# Reshaping a minibinder for a bacterial dienelactone hydrolase family protein

The target, a bacterial dienelactone hydrolase family protein: MTQANLEAALGWLEAQGMAKVGVMGWCFGGAWTLEAALFAPDKVDAAVIYYGRLITDPHALEALQAPVLGIFGDLDQGIPLDSVRAFEAALKELGKPADIRIYEGADHAFANPSGTRYKADAAEDAWARTLTFFATHLGR

The starting design, a 91-residue minibinder: MAKKRKVGLLILDGSGEISPVIVEEDEDEEETEARLEKGLKAARRARRKARKSKDDDEVIDEVVPLDDEESFVRVRYVKNPDRLDELLDER

The two are predicted to dock like this:
Amino acid sequence: MTQANLEAALGWLEAQGMAKVGVMGWCFGGAWTLEAALFAPDKVDAAVIYYGRLITDPHALEALQAPVLGIFGDLDQGIPLDSVRAFEAALKELGKPADIRIYEGADHAFANPSGTRYKADAAEDAWARTLTFFATHLGR
Amino acid sequence: MAKKRKVGLLILDGSGEISPVIVEEDEDEEETEARLEKGLKAARRARRKARKSKDDDEVIDEVVPLDDEESFVRVRYVKNPDRLDELLDER
Repeated sequence: MTQANLEAALGWLEAQGMAKVGVMGWCFGGAWTLEAALFAPDKVDAAVIYYGRLITDPHALEALQAPVLGIFGDLDQGIPLDSVRAFEAALKELGKPADIRIYEGADHAFANPSGTRYKADAAEDAWARTLTFFATHLGR
Repeated sequence: MAKKRKVGLLILDGSGEISPVIVEEDEDEEETEARLEKGLKAARRARRKARKSKDDDEVIDEVVPLDDEESFVRVRYVKNPDRLDELLDER
């Protein structure tokens, strides 16, 4: 279901003549951003993951071609810090360094301005990094 | 082919909703960044609009012209992601 929907959306963008395509998401969408970059490495040119579950097995990550920006909080018990560090280490070992930002005092869904865990300073910093990251990797 | 180079964004939220976004690129990196930001904001607006709608099958297809009036941001949002293949009727 989710993979098929992502394949359809990526196909629609391709049919519209995109020079490059970035994928991003939060929580469940963050996890599927990583999945999209892995199952469609020829169609994803940059990926930004906000507090999504990570794949940390280096063998599973070998397919990744896109640069990754990862956005996490150190209070997020659903995305343990050890898993974030394992993801970072696996990509570094494969020669695919990711830009990983771990915000002190930030919990899951800290970037959602309508949420009870919103942390404005971290969310604003992450957003600025997201925009610059996409401009760098999707731009000329 | 196209007059301007286009870049796409695929935006995935925590509920499984998928929003494809098309942005015309500028040679200036700072202008490209600003256009990407407009695209992401338009996607958020389209999502809020869809969540207020009583029609679960509504498709929101917004084109936001940029300051030069020849460039655009296009956002397509489907409230029911199981209907996403209907966006690809171009096949």

The binder's first strand pairs with the target strand running from K20 to W26. On one side, the binder's first helix meets the target helix carrying L131, F134 and A135. On the other, its second strand and second helix cover the target helix bearing N5, W12 and L13. All structures and binding effects here come from computation, not measurement.

## The paired strand and its flanking helices

Design 1. What happens with G8E in the binder's first strand and L36E in its first helix?

Result: A large predicted loss. Originally, G8 makes backbone hydrogen bonds to target K20 and G22, and L36 rests against target F134 and A135. With the glutamates, the complex cannot be modelled reliably. Burying charge is a plausible cost at either position.

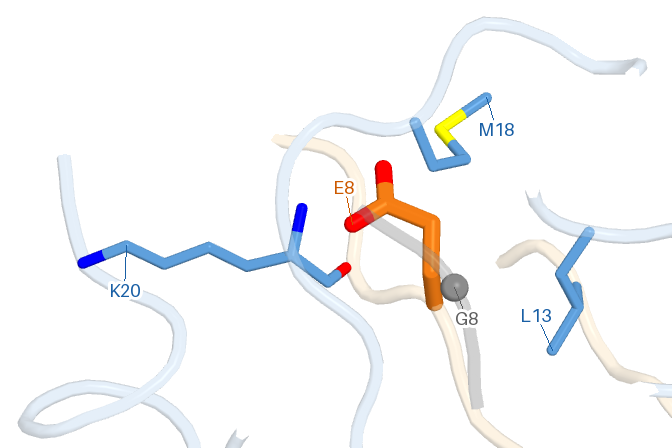
G8E near target L13, M18 and K20, with the old residue gray, the new one orange and the target's residues blue. The close-ups each come from a single predicted structure, whose polar contacts are dashed; the text counts only contacts that most of the models share.

Design 2. What does L87M do in the second helix?

Result: Computed binding is essentially unchanged. Methionine keeps the backbone hydrogen bond to target W12 and adds packing against it, while binder E25 loses its packing on target R140. The starting design remains the running best.

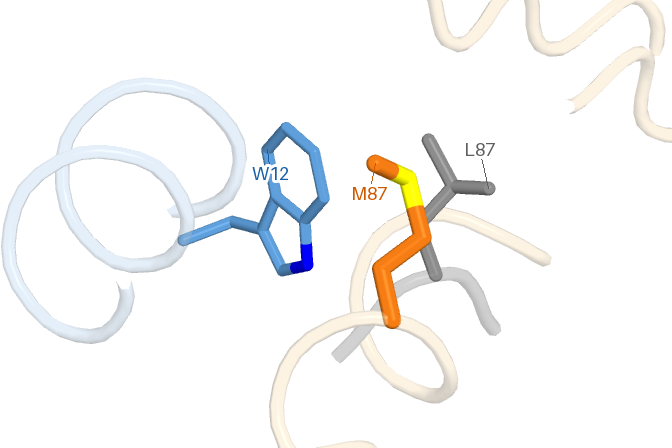
L87M beside target W12.

Design 3. How about V7I in the first strand, with D82E in a loop?

Result: The modelled interaction gets stronger, and this becomes the running best. Isoleucine meets target L138 as valine does, and neither acid at position 82 has a lasting target contact. The larger side chain may fit L138 more snugly, but the contacts do not show which substitution matters.

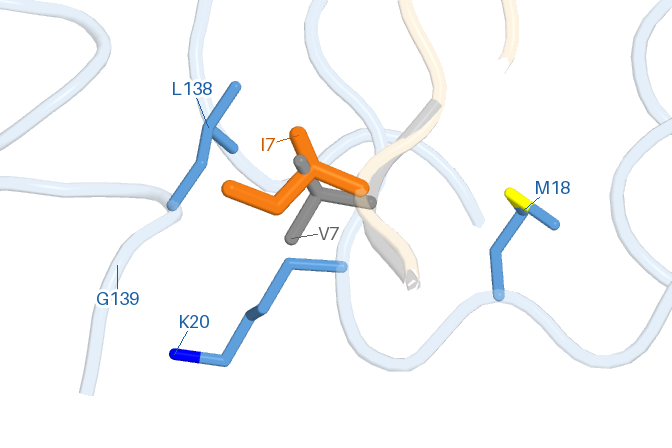
V7I among target M18, K20, L138 and G139.

Design 4. What follows from G8W together with I22V in the second strand?

Result: Computed binding drops sharply. Tryptophan keeps the strand pairing and reaches target W12 and L13, but valine gives up isoleucine's hold on target W12, Q16 and M18. Binder R5 and K6 also lose hydrogen bonds. Position 8 may have little room for a side chain, though neither replacement of this glycine is tested alone.

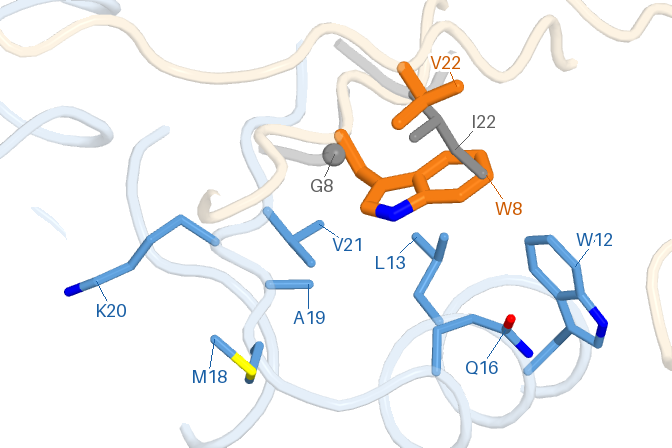
G8W and I22V with target W12, L13, Q16, M18 and nearby residues.

Design 5. What if I7H accompanies L36E?

Result: The pair is expected to reduce affinity. Histidine still lies against target L138, but glutamate only grazes target L131 and F134, in place of leucine's packing on F134 and A135. Nearby, binder E33 and E37 lose hydrogen bonds to target T132 and W127. This suggests that the nonpolar helix face suits leucine better than a charged group.

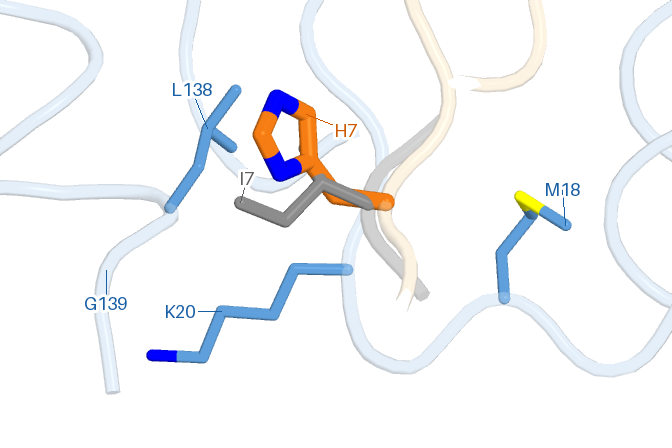
I7H near target M18, K20, L138 and G139.

Design 6. How does K6R, at the start of the first strand, fare?

Result: Predicted binding holds level, and the substitution is set aside. Both residues hydrogen-bond to the backbone of target Q16 and A19 and lean on M18, so one long, positive side chain seems to stand in for the other.

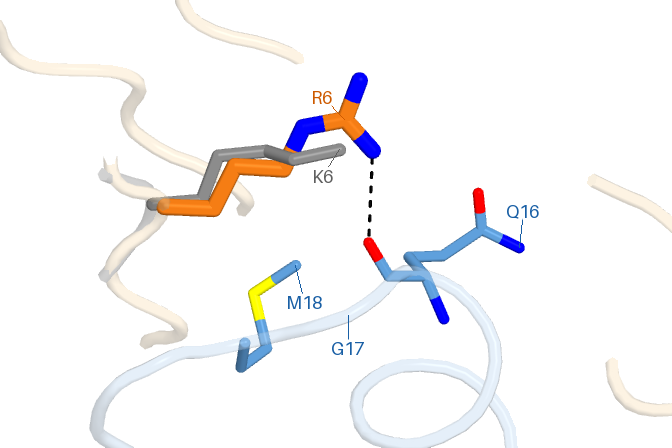
K6R beside target Q16, G17 and M18.

Design 7. What is the effect of L84I in the second helix?

Result: A predicted gain, which joins V7I and D82E in the running best. Leucine touches target N5, whereas isoleucine reaches A9 as well. Branching closer to the backbone probably fits the surface around that small alanine better.

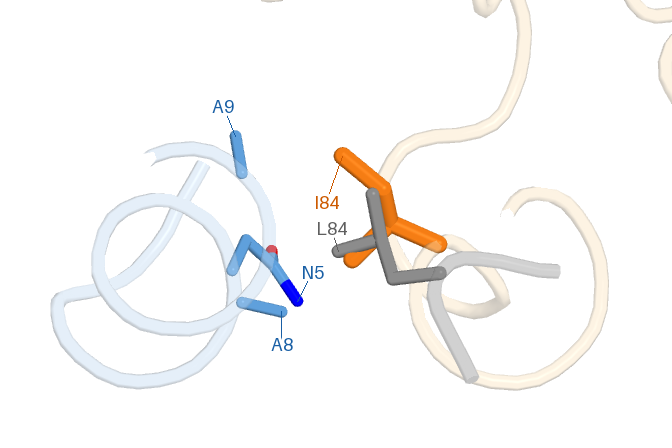
L84I with target N5, A8 and A9.

Design 8. What comes of L9S in the first strand plus D26W in a loop?

Result: The modelled interaction gets much weaker. Beforehand, L9 sits against target F134 and D26 only brushes target R140. Afterwards, no dependable binding arrangement emerges. Exchanging a hydrophobic contact for a small polar serine is the likelier cause, although the tryptophan may contribute.

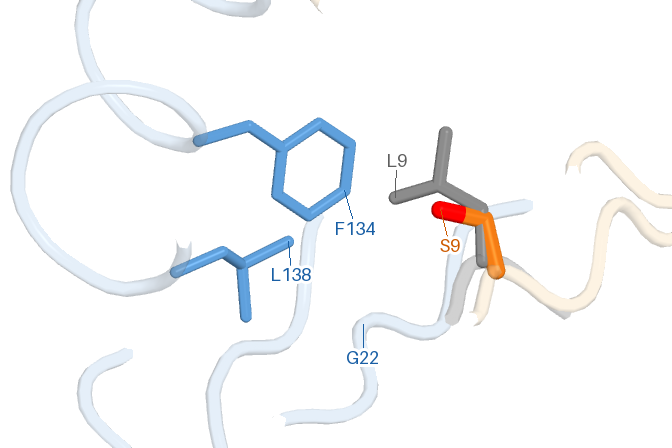
L9S near target G22, F134 and L138.

Design 9. And I11N in the first strand with L88M in the second helix?

Result: Computed binding goes down. Methionine extends leucine's contact with target W12 to A8 and A9, but asparagine hardly reaches target M24 and W26, which isoleucine covers. Binder E27 and P81 also lose contacts. Poorer hydrophobic packing along the strand may outweigh anything the helix adds.

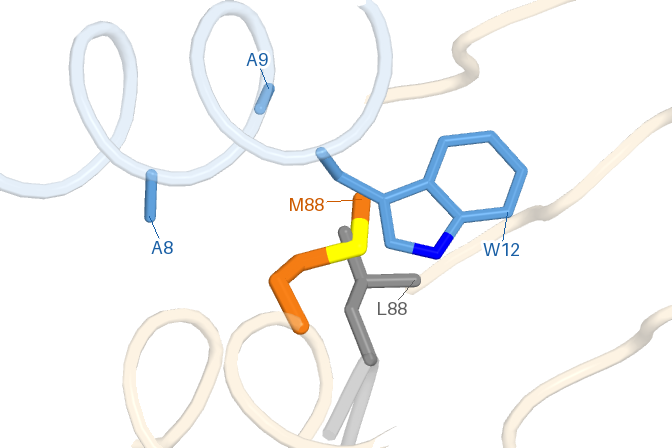
L88M beside target A8, A9 and W12.

## The second strand and the surface around target W12

Design 10. What happens when K6R is combined with P20L in the second strand?

Result: This is predicted to improve binding, and both substitutions enter the running best. Arginine repeats lysine's contacts. Leucine keeps proline's packing on target W12 and L13 and adds A9. Elsewhere, binder L9 gains target G22, while binder I18 and E27 lose contacts. Since K6R alone changes little, P20L probably supplies the gain, perhaps because leucine reaches further and suits a strand better.

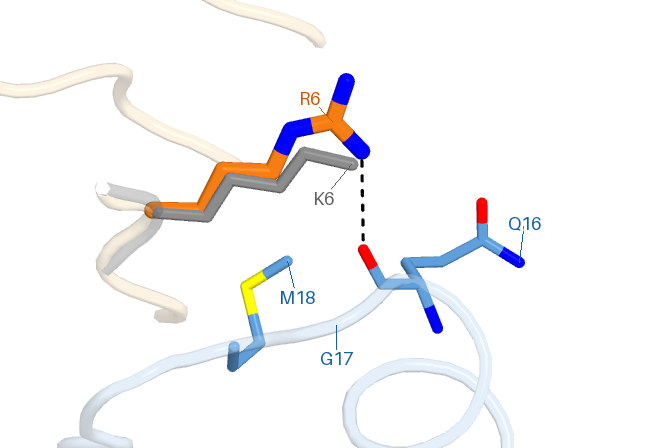
K6R next to target Q16, G17 and M18.

Design 11. How does the interface respond to I22E?

Result: There is no clear change in computed binding, so isoleucine stays. Glutamate retains target M18 but lets go of W12 and Q16. New packing by binder E37, L40 and P81 may compensate. Such tolerance hints that G8W is the greater problem in design 4.

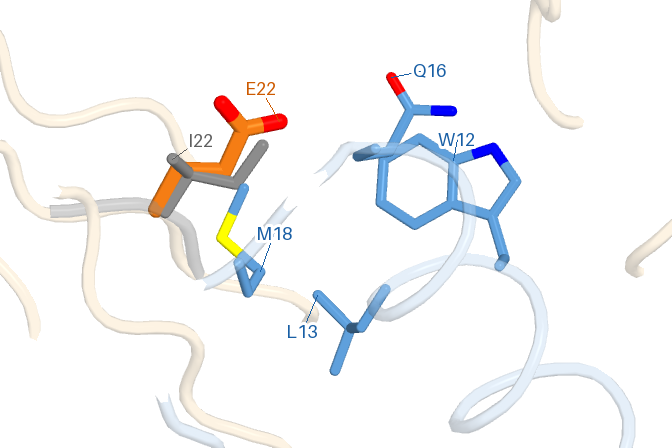
I22E among target W12, L13, Q16 and M18.

## The first helix, the loops and the neighbouring strand

Design 12. What do G14F in a loop and R44F in the first helix bring?

Result: Predicted affinity stays about the same, and neither is kept. Position 14 still only skims the target around W26 to G29. F44 settles against target W26 and W127, where arginine just brushes W127, but binder E25 loses a hydrogen bond to target R140. Extra aromatic contact evidently need not yield a net benefit.

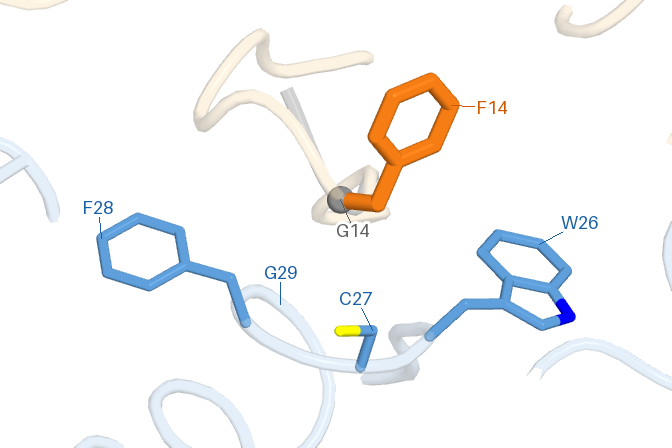
G14F near target W26, C27, F28 and G29.

Design 13. What about I7D with L40K in the first helix?

Result: The pair is predicted to impair binding severely. In the running best, I7 contacts target L138 and L40 contacts target W127. The variant has no trustworthy placement on the target. Both substitutions put charge against nonpolar partners, so either could be responsible.

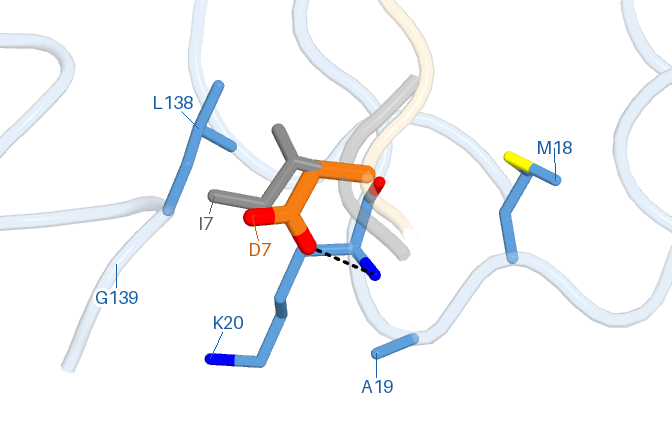
I7D with target M18, A19, K20, L138 and G139.

Design 14. Where do E17V in the second strand and E33L in the first helix lead?

Result: To a predicted loss. E33 hydrogen-bonds to target T132 and lies along L131 and A135, while leucine keeps only L131. Position 17 loses a faint contact with target M1, and binder L12 and L20 shed some packing. The missing hydrogen bond is a reasonable explanation, though E33L is not isolated.

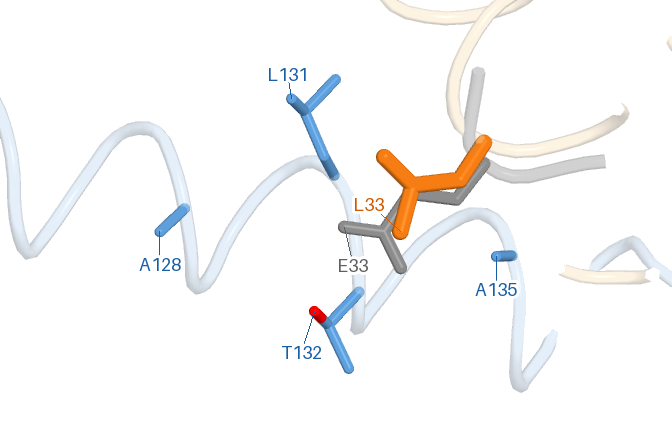
E33L beside target A128, L131, T132 and A135.

Design 15. What does L12I do in the first strand?

Result: The modelled interaction is about as strong as before, and leucine stays. Isoleucine drops target M1 and V23 but preserves packing on target L6, G29 and W32, along with backbone bonds to M24 and W26. Those shared features appear sufficient.

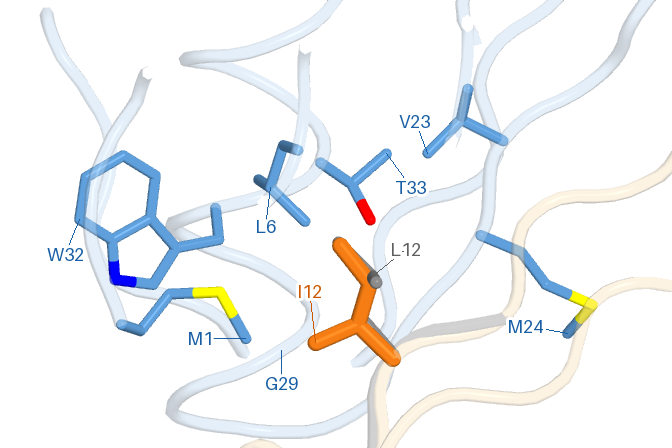
L12I among target residues including L6, V23, G29 and W32.

Design 16. How does the loop substitution E25N turn out?

Result: Computed binding hardly moves, leaving the running best as it is. Asparagine loses glutamate's contacts with target G139 and R140, including the salt bridge. Binder D26 forms its own bridge to R140, which probably offsets the loss.

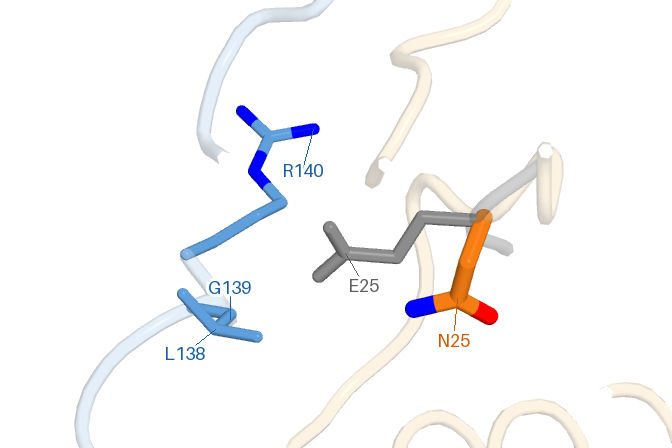
E25N near target L138, G139 and R140.

Design 17. What happens with L9Y in the first strand and R74I in the fourth?

Result: Affinity is expected to fall steeply. Tyrosine keeps leucine's contacts with target G22 and F134 and adds L138, while isoleucine loses arginine's packing on target W12. Binder L10, L12 and T32 lose contacts too. The bulkier ring may disturb the paired strand, but its effect cannot be separated from that of R74I.

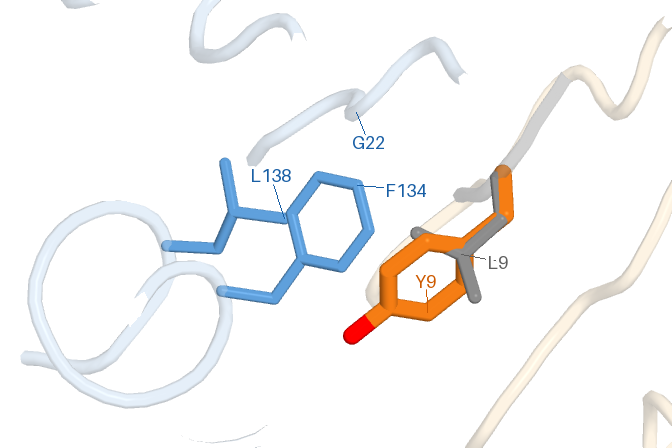
L9Y beside target G22, F134 and L138.

## The whole interface

Design 10 is the overall best. It carries K6R, V7I, P20L, D82E and L84I, and its predicted binding is far stronger than the starting design's.

Its sequence: MAKKRRIGLLILDGSGEISLVIVEEDEDEEETEARLEKGLKAARRARRKARKSKDDDEVIDEVVPLDDEESFVRVRYVKNPERIDELLDER

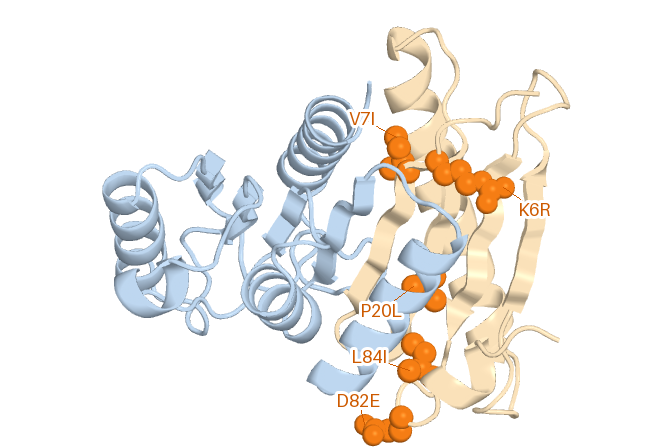
The final complex, with the target pale blue, the binder pale orange and the side chains that differ from the start as orange spheres.

The predictions favor a binder strand that pairs with target K20 to W26, with glycine at binder position 8 and aliphatic side chains at 7 and 9 through 12. Beside it, they favor leucines at binder 36 and 40 against target F134 and W127, and a glutamate at 33 that can hydrogen-bond to target T132. On the opposite flank, binder L20 and I84 fit around target A9, while binder L20, R74 and L88 help cover target W12.

Binder positions 6, 22, 25 and 87 look more forgiving. The changes to avoid, judging mostly from paired substitutions, are polar or charged residues at 7, 9, 11, 36 and 40, and added bulk at 8 or 9.